Reviewing mutations in a minibinder for a RimI-like acetyltransferase

The target is the ribosomal protein S18 acetylase RimI-like enzyme from Thermosporothrix, and the binder is a minibinder of 67 residues.

Target sequence: MEPFAVGSTVRRAAGSAEQASCLTIALSLPDFFTREAVEGAMRLDLARHETFVAEREGQIVGFLVARRKSQALAEILWLAVSEAFQRQGIGSMLMMTFLASCRRQGVRLIEVKTLAPLANGDNYQPTRAFYEAHHFECLEIIDPFPGWMPGNPCAIYVRTVDMPQQEARH

Starting binder sequence: DDDVTLKMEITENEETGTVEIVFTVYDDNGNEVTKEEEIPAEDLDDFLFNPDILEEIVVELFDELDD

Predicted structure:
Amino acid sequence: MEPFAVGSTVRRAAGSAEQASCLTIALSLPDFFTREAVEGAMRLDLARHETFVAEREGQIVGFLVARRKSQALAEILWLAVSEAFQRQGIGSMLMMTFLASCRRQGVRLIEVKTLAPLANGDNYQPTRAFYEAHHFECLEIIDPFPGWMPGNPCAIYVRTVDMPQQEARH
Amino acid sequence: DDDVTLKMEITENEETGTVEIVFTVYDDNGNEVTKEEEIPAEDLDDFLFNPDILEEIVVELFDELDD
Repeated sequence: MEPFAVGSTVRRAAGSAEQASCLTIALSLPDFFTREAVEGAMRLDLARHETFVAEREGQIVGFLVARRKSQALAEILWLAVSEAFQRQGIGSMLMMTFLASCRRQGVRLIEVKTLAPLANGDNYQPTRAFYEAHHFECLEIIDPFPGWMPGNPCAIYVRTVDMPQQEARH
Repeated sequence: DDDVTLKMEITENEETGTVEIVFTVYDDNGNEVTKEEEIPAEDLDDFLFNPDILEEIVVELFDELDD
């Protein structure tokens, strides 16, 4: 067969079986998600909030969980892509589908919290780079952040739902 | 309903050294918009890792879908 084709689809999650698939992906990424977080807050957030899933050949390979914090603001709570499927644009597809949904709902601002850079290094540089490449900017670093263990500063990243003005692109 | 779907299909042609990338967006009302891109196969990774290019394409498609 000469042509080779690969298809990815991002859509809303279709029930509790797909929520379980999202948890399985997160458990496979222990550098980013502790078992306690997955079995606790993430499980609850998947059941309570909007989830977008990325699907390839009938398999869930990534997800994004978000909540509406106000009429104008939505927050990304969790974003993960299965290791085997990283670096194939799936995270960007999840982000873009989420942003499109937000535009249709009248959301104007998106927030996400992640670990701020640690002096001795951390596993979250690629995560921060992903958000920065999608035009999030760090608004504030809070340490201690309520509910987080001391020594884990929280970086609050924000973007507008519409693309930032790009007047100087020439 | 306000549910939206984004699909990306990549087809490689080893004989020509190119890839075709087809984006399709859907809503729950049966509306659908499709856009095709064709690029050299060696450019695929840079294309996929360029969020600005992908976002510009996808935003245009969803804007067209909403029209």

No measured affinities support anything said here about binding; the structures and the outcomes alike were computed.

The first candidate carried valine 4 to leucine, in a loop near the binder's start, and proline 51 to alanine, in helix 2. Together they were predicted to improve binding, so both were carried forward. Val4 had packed against the target's Ser101 and Arg104; Leu4 kept those contacts and reached Ala100 as well. Ala51 still touched the target's Ala133 and His134, as the proline had. Elsewhere, binder Asp2 and Asp27 gained salt bridges with Arg104, and Phe62 reached Thr97. A larger nonpolar side chain at position 4 may have helped, but the two mutations were not separated.

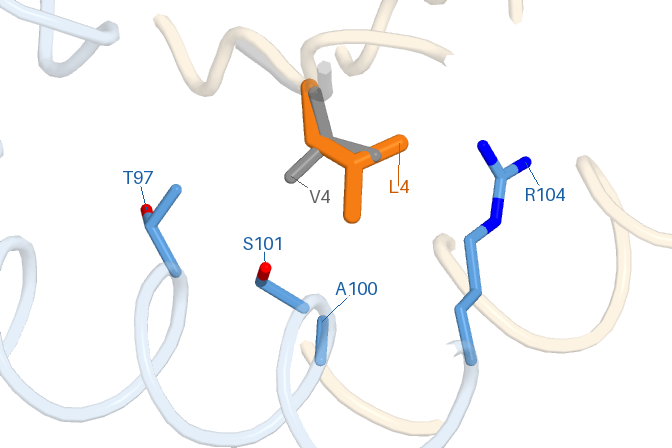
Valine 4 to leucine, with the old side chain in gray, the new one in orange and the target's Thr97, Ala100, Ser101 and Arg104 in blue. The close-ups each come from a single predicted structure, whose polar contacts are dashed; the description keeps to bonds found in a majority of the models.

Next came glutamate 14 to tryptophan, in a loop, and leucine 48 to asparagine, in helix 1. This pair was predicted to impair binding strongly, and the running best stood. Glu14 had made no steady contact with the target, while Trp14 packed against Met1. Leu48 had rested on the target's Gln88, and Asn48 still did. The contact lists therefore show little damage. One plausible factor is that asparagine is smaller and more polar than leucine, and so gives up nonpolar surface at that spot.

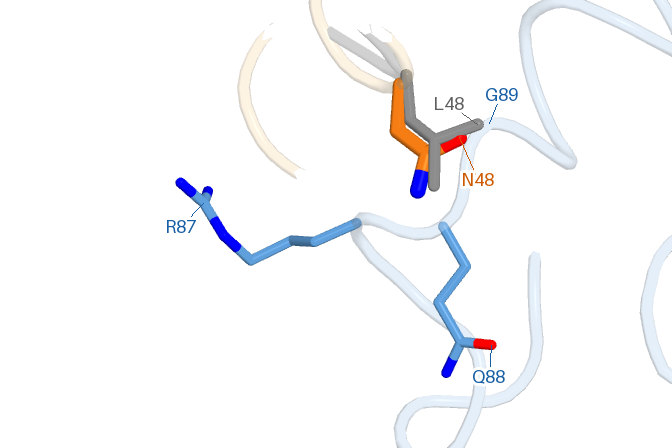
Leucine 48 to asparagine beside the target's Arg87, Gln88 and Gly89.

Two mutations in strand 1 followed: leucine 6 to isoleucine and threonine 11 to aspartate. The candidate was predicted to bind far worse than the running best, which was kept. Ile6 preserved both the backbone pairing with the target's Val10 and the packing on Met93. Asp11, like the threonine, only grazed Phe4 and Ala5. The one recorded loss was Glu55's contact with the target's Met163. Placing a charge beside nonpolar residues may have cost something at position 11, but the contacts do not account for so large a drop.

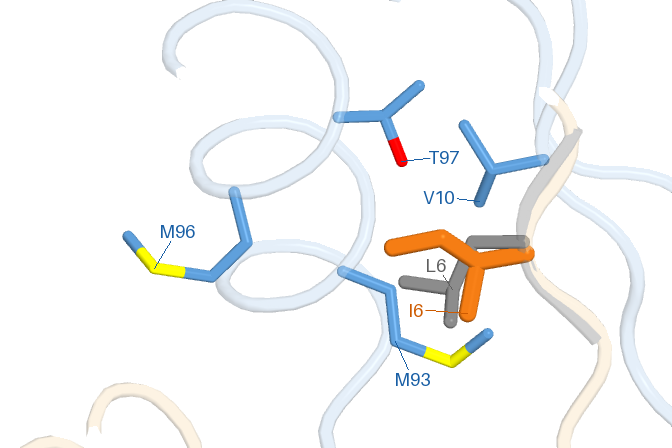
Leucine 6 to isoleucine, shown with the target's Val10, Met93, Met96 and Thr97.

Three mutations were then combined: aspartate 3 to isoleucine in the first loop, threonine 5 to glutamate in strand 1, and aspartate 63 to leucine in helix 2. They were predicted to impair binding and were not kept. Asp3 had packed on the target's Arg12 and formed a salt bridge with it; Ile3 offered only a backbone hydrogen bond to Arg12 and packing on Arg104. Glu5 settled against Thr9. Leu63 packed on Arg103, where Asp63 had made a salt bridge. Asp2 also lost its salt bridge with Arg104, and Leu4 its contact with Ala100. Losing several charge pairs at once may have contributed, though no single mutation can be blamed.

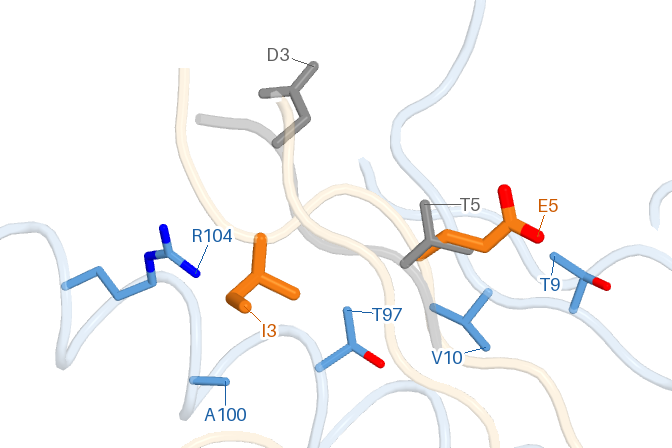
Aspartate 3 to isoleucine and threonine 5 to glutamate, with the old binder laid onto the new pose near the target's Thr9, Val10, Thr97, Ala100 and Arg104.

The first loop was changed again, with aspartate 2 to asparagine and aspartate 3 to phenylalanine. Predicted binding was about the same, and the running best was retained. Asn2, having no charge, merely brushed the target's Arg104 where Asp2 had formed a salt bridge. Phe3 gave up the salt bridge with Arg12 but still packed on it. An aromatic ring can pack well against an arginine side chain, which may have offset part of the lost charge pairing.

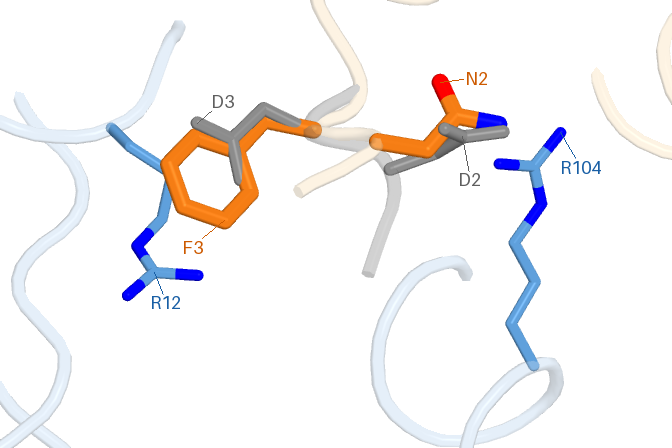
Aspartate 2 to asparagine and aspartate 3 to phenylalanine near the target's Arg12 and Arg104.

Another candidate joined lysine 7 to aspartate in strand 1, glutamate 14 to isoleucine in the loop after it, and aspartate 66 to tryptophan near the end of helix 2. The prediction put it level with the running best, which was left unchanged. Asp7 kept the lysine's packing on the target's Thr9 and added a hydrogen bond to it. Ile14 found Met1. Trp66 exchanged a salt bridge with Arg104 for packing on Ala100 and Arg104. Asp2 gained a backbone hydrogen bond to Arg12, but Asp3 lost its packing there, Leu4 its contact with Arg104, and Asp27 its salt bridge with Arg104. These gains and losses may roughly have balanced.

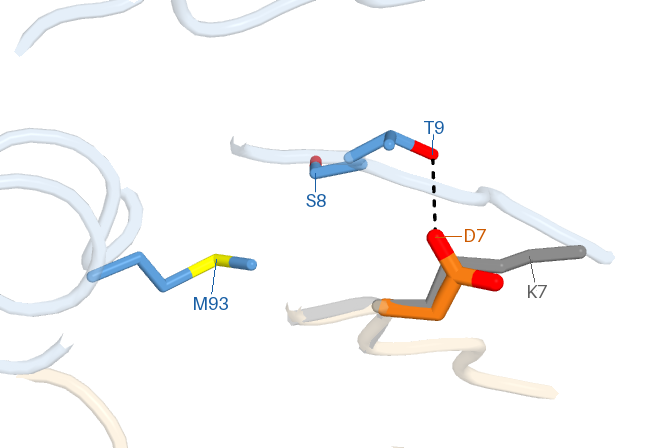
Lysine 7 to aspartate, with the target's Ser8, Thr9 and Met93.

Arginine was then tried twice, as leucine 4 to arginine and lysine 7 to arginine. Binding was predicted to be about unchanged, and neither mutation was adopted. Arg4 sat close to the target's Arg104, a like charge, and lost the leucine's contacts with Ala100 and Ser101. Arg7 packed on Thr9 much as the lysine had. Asp2 and Asp27 lost their salt bridges with Arg104, and Glu55 its contact with Met163, while Thr5 gained packing on Arg11 and Asp66 on Arg104. On contacts alone a loss might have been expected; they do not explain why none was predicted.

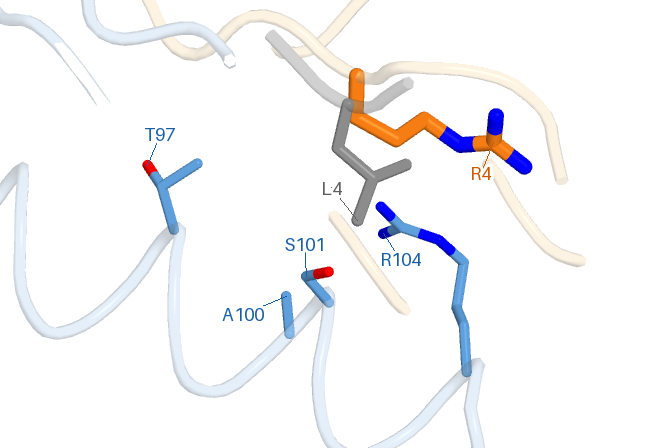
Leucine 4 to arginine beside the target's Thr97, Ala100, Ser101 and Arg104.

Glutamate 14 to tryptophan came back, this time with leucine 48 to glutamine. The candidate was predicted to impair binding, leaving the running best in place. Trp14 again packed on the target's Met1. Gln48 kept its contact with Gln88 and added a side-chain hydrogen bond to that residue's backbone. The new bond evidently did not make up for whatever was lost. As with asparagine, a polar side chain may suit this spot less well than leucine, but tryptophan 14 was present both times and could share the cost.

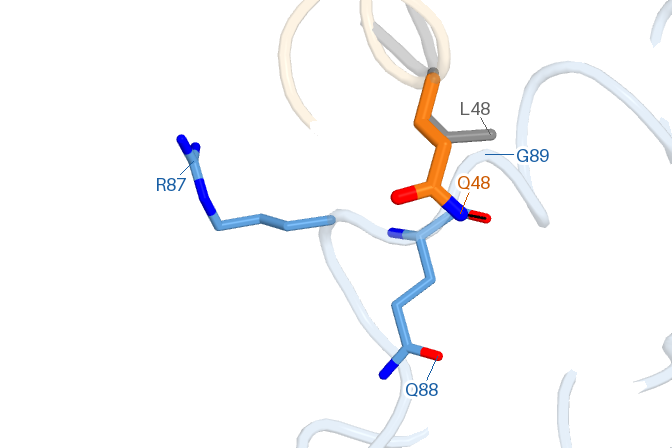
Leucine 48 to glutamine near the target's Arg87, Gln88 and Gly89.

The next pair was isoleucine 10 to arginine, in strand 1, and aspartate 63 to arginine, in helix 2. Predicted binding hardly moved, and the running best stayed. Arg10 kept the backbone pairing with the target's Val6 and packed on it, although it lay near the like-charged Arg56. Arg63 faced another like charge, Arg103, but formed a salt bridge with Asp162. In addition, binder Glu55 gained a hydrogen bond to His134, and Asp66 a salt bridge with Arg103. The new charge pairs may have compensated for the repulsion.

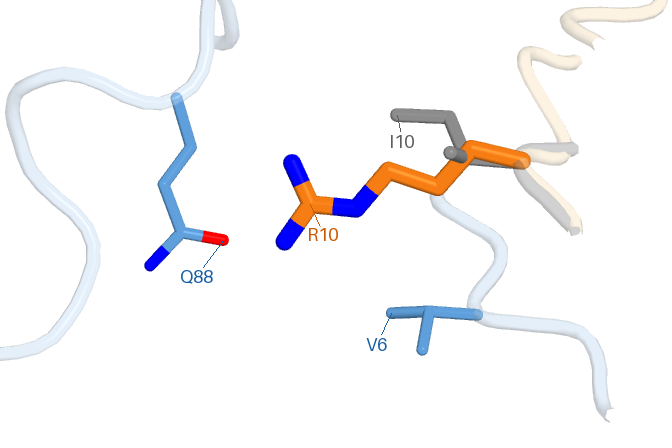
Isoleucine 10 to arginine, drawn with the target's Val6 and Gln88.

Position 10 was revisited with isoleucine 10 to methionine, alongside leucine 48 to phenylalanine. Together they were predicted to impair binding, so the running best did not change. Met10 held the backbone pairing with the target's Val6 and also packed on it. Phe48 touched Gly89 as well as Gln88. Contact was gained at both positions, so the contacts do not explain the result. Phenylalanine is bulkier than leucine and may fit less comfortably, but that is only a guess.

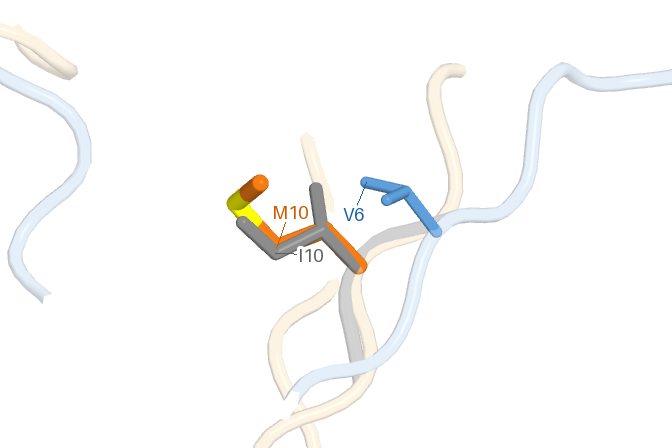
Isoleucine 10 to methionine against the target's Val6.

Three polar or charged positions changed next: lysine 7 to glutamine, aspartate 27 to glutamate in strand 2, and aspartate 66 to isoleucine. This candidate, too, was predicted to impair binding and was set aside. Gln7 still packed on the target's Thr9, and Glu27 kept the salt bridge with Arg104. The clearest change was at position 66, where Asp66 had made its own salt bridge with Arg104 and Ile66 barely reached it. Isoleucine supplied neither a charge nor firm packing there, a likely but unproven reason for the loss.

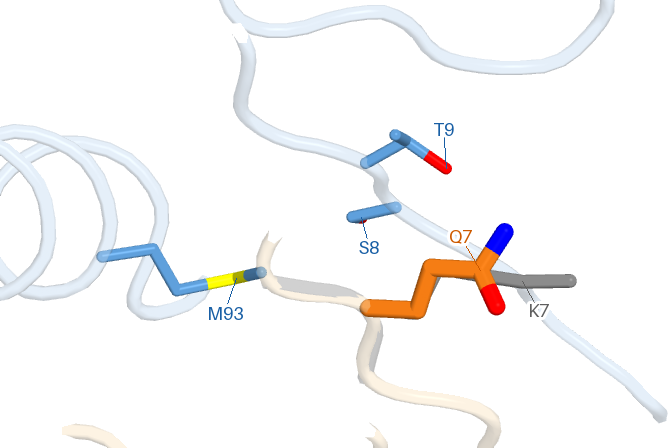
Lysine 7 to glutamine, with the target's Ser8, Thr9 and Met93.

Helix 2 then took glutamate 55 to tyrosine and glutamate 56 to methionine. The prediction was a large loss of binding, and the running best was kept. Glu55 had packed on the target's Met96 and Met163 and formed a salt bridge with Arg159. Tyr55 gave up that salt bridge but packed on Met96, Leu99, Asp162 and Met163, with side-chain hydrogen bonds to Asp162 and to the backbone of Val161. Met56 only skimmed Arg169, and Val59 gained packing on Arg103. Meanwhile Asp2 and Asp27 lost their salt bridges with Arg104, and Ala51 its contact with Ala133. Losing negative charge opposite arginines may have outweighed the new contacts.

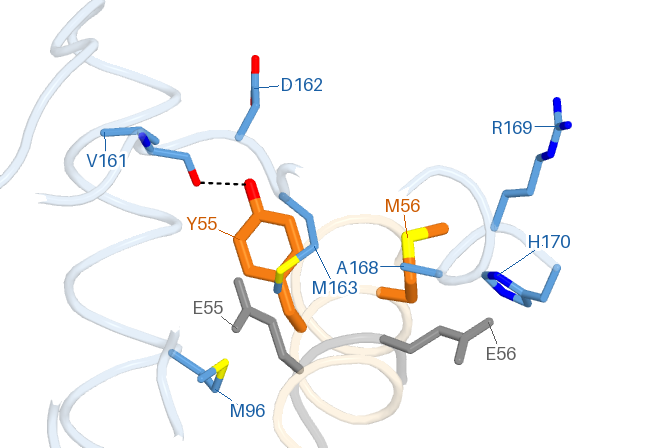
Glutamate 55 to tyrosine and glutamate 56 to methionine near the target's Met96, Val161, Asp162, Met163, Ala168, Arg169 and His170.

Strand 1 received methionine 8 to arginine and glutamate 12 to valine. The candidate was predicted to bind about as well as the running best and did not replace it. Arg8 kept the backbone pairing with the target's Ser8 and the packing on Met93. Its side chain also hydrogen-bonded to the backbone of Gln88, though it lay near the like-charged Arg56. Val12 kept the backbone pairing with Phe4. Leu54 gained a contact with Ser92 while Phe62 lost Thr97. Because the backbone pairing survived at both positions, the side chains may have had room to vary.

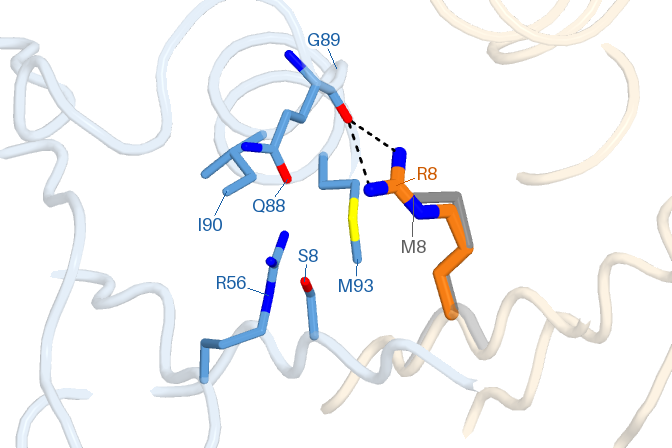
Methionine 8 to arginine, with the target's Ser8, Arg56, Gln88, Gly89, Ile90 and Met93.

Threonine 11 to isoleucine was paired with alanine 51 to glutamine. Binding was predicted to suffer, and neither mutation was carried forward. Ile11 exchanged the threonine's faint touch on the target's Phe4 and Ala5 for packing on Pro3. Gln51 stayed on Ala133 and His134, as the alanine had. Asp2 lost its salt bridge with Arg104, which may have contributed, but the contacts do not show which mutation mattered more.

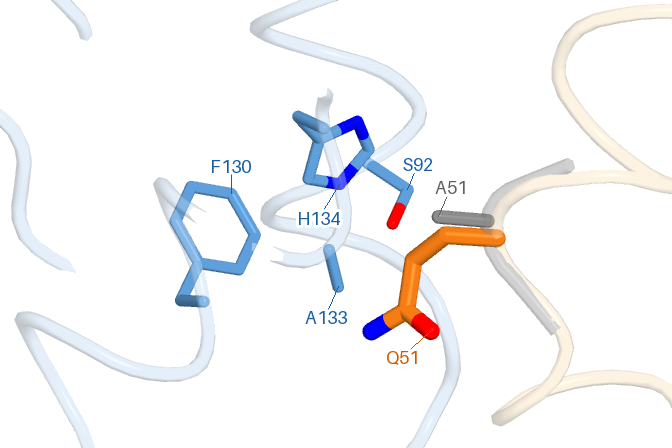
Alanine 51 to glutamine beside the target's Ser92, Phe130, Ala133 and His134.

The end of strand 1 was altered by threonine 11 to serine and glutamate 12 to aspartate. Little change in binding was predicted, and the running best remained. Ser11, small and polar like threonine, packed on the target's Ala5. Asp12 made no steady contact, so the backbone pairing that Glu12 had formed with Phe4 was gone. Phe49 also lost its packing on Arg87. That these losses cost so little suggests that this end of the strand contributes modestly.

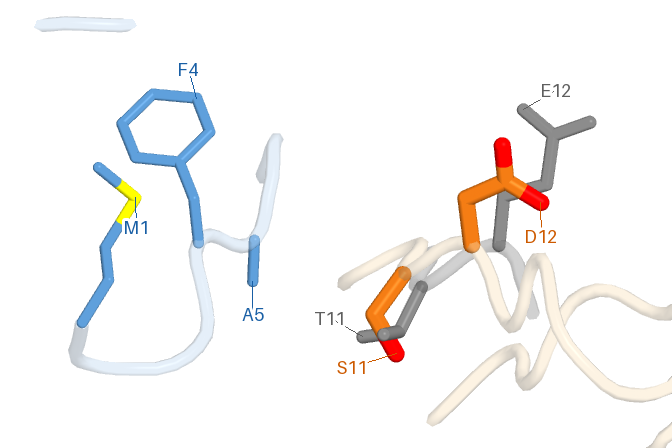
Threonine 11 to serine and glutamate 12 to aspartate near the target's Met1, Phe4 and Ala5.

Leucine 4 to tyrosine and alanine 51 to leucine made up the following candidate. It was predicted to impair binding, and the running best held. Tyr4 packed only on the target's Arg104, losing the leucine's contacts with Ala100 and Ser101. Leu51 touched Ala133 and His134, just as Ala51 had. Thr5 gained packing on Thr9, but Asp2 and Asp27 both lost their salt bridges with Arg104. Reduced nonpolar contact at position 4 and the missing charge pairs may each have played a part.

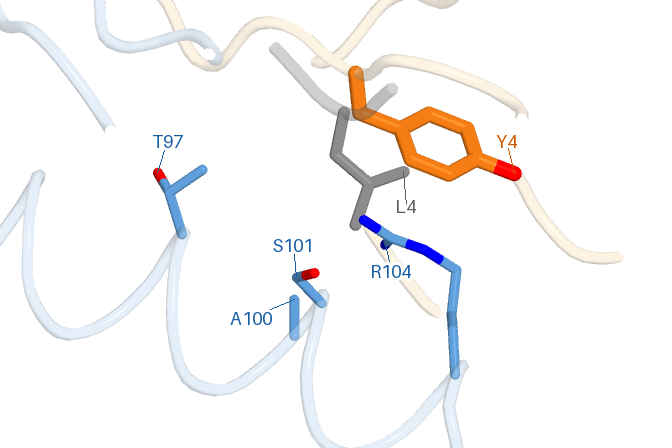
Leucine 4 to tyrosine, with the target's Thr97, Ala100, Ser101 and Arg104.

Three mutations then arrived together: glutamate 9 to asparagine in strand 1, phenylalanine 49 to leucine in helix 1, and valine 59 to aspartate in helix 2. They were predicted to improve binding, and all three joined the running best. Asn9 lightly touched the target's Val6, Gly7 and Ser8, the last a small addition. Leu49 packed on Arg87, as Phe49 had. Val59 had only brushed Arg103, whereas Asp59 formed a salt bridge with it, in place of the one Asp63 lost. Glu55 gained packing on His134 and a hydrogen bond to it, but lost Met163. An acid facing an arginine is a sensible explanation, though the three mutations were never tested apart.

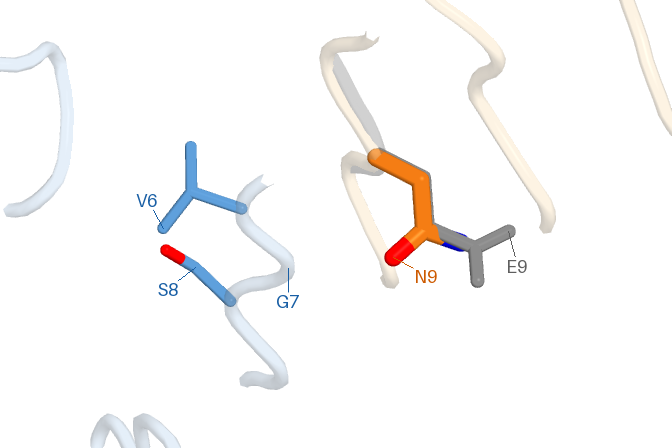
Glutamate 9 to asparagine near the target's Val6, Gly7 and Ser8.

On this new background came threonine 11 to phenylalanine and leucine 48 to asparagine. The pair was predicted to impair binding strongly, and the running best was unaltered. Phe11 barely met the target's Phe4, and Asn48 still packed on Gln88. In helix 2, Leu54 lost its contact with Met96, and Glu55 lost both its packing on His134 and its hydrogen bond to it. The smaller, polar asparagine may again have been a poor substitute for leucine, but phenylalanine 11 cannot be excluded as a cause.

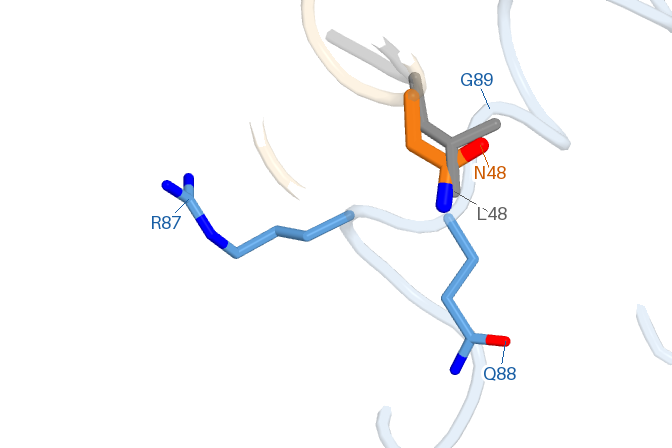
Leucine 48 to asparagine on the later background, with the target's Arg87, Gln88 and Gly89.

The last candidate combined glutamate 12 to leucine and leucine 49 to valine. Predicted binding was about equal, so the running best was not replaced. Leu12 kept both the backbone pairing with the target's Phe4 and the packing on it. Val49 still packed on Arg87. With these contacts preserved, a flat result is unsurprising.

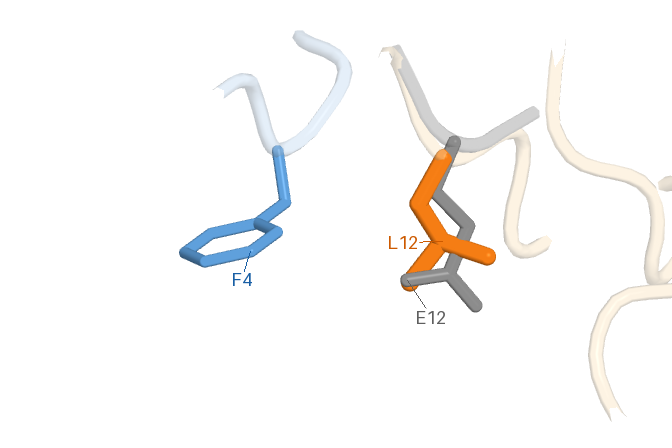
Glutamate 12 to leucine against the target's Phe4.

The overall best was therefore the design carrying leucine 4, asparagine 9, leucine 49, alanine 51 and aspartate 59. It was predicted to bind far better than the starting design, through an interface that was modelled with confidence.

Final binder sequence: DDDLTLKMNITENEETGTVEIVFTVYDDNGNEVTKEEEIPAEDLDDFLLNADILEEIVDELFDELDD

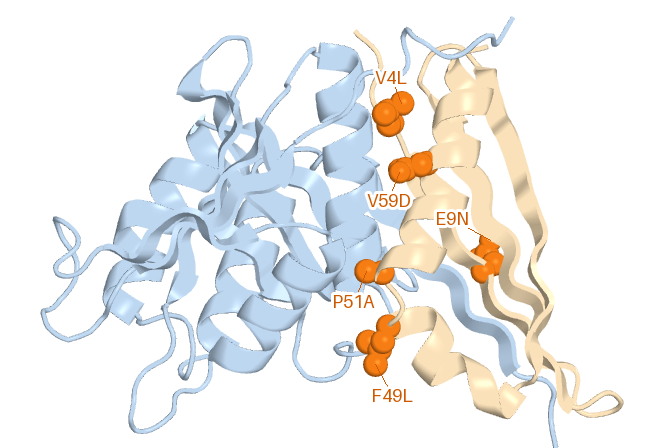
The whole final complex, with the target in pale blue, the binder in pale orange and the side chains that differ from the start as orange spheres.

For this target, the predictions favor a binder that sets acids against arginines. In the best design, Asp2, Asp27 and Asp66 faced Arg104, Asp3 faced Arg12, Asp59 faced Arg103 and Glu55 faced Arg159. Glu55 looks worth keeping, since its one replacement accompanied a large predicted loss. The other acids are less strictly needed: uncharged or even basic replacements at positions 2, 3, 63 and 66 were sometimes tolerated when other contacts formed.

Nonpolar side chains of the right size are favored between those charges. Leucine suits position 48, where asparagine, glutamine and phenylalanine all appeared in weaker candidates. Leucine also looks best at position 4, although arginine there came out about even. Small alanine is the safest choice at position 51, since glutamine and leucine both came with predicted losses. Leu54, Val58 and Phe62 complete the nonpolar face of helix 2 and were never varied.

Strand 1 should keep its backbone pairing with the target's Phe4, Val6, Ser8 and Val10. Side chains at positions 8 and 12 seem free to vary, and position 10 accepted arginine. Leucine 6 is better left alone. At position 11 a small polar residue is the cautious choice, as aspartate, isoleucine and phenylalanine all sat in weaker candidates. Every mutation was tested in company, so these preferences are leads to be checked one at a time.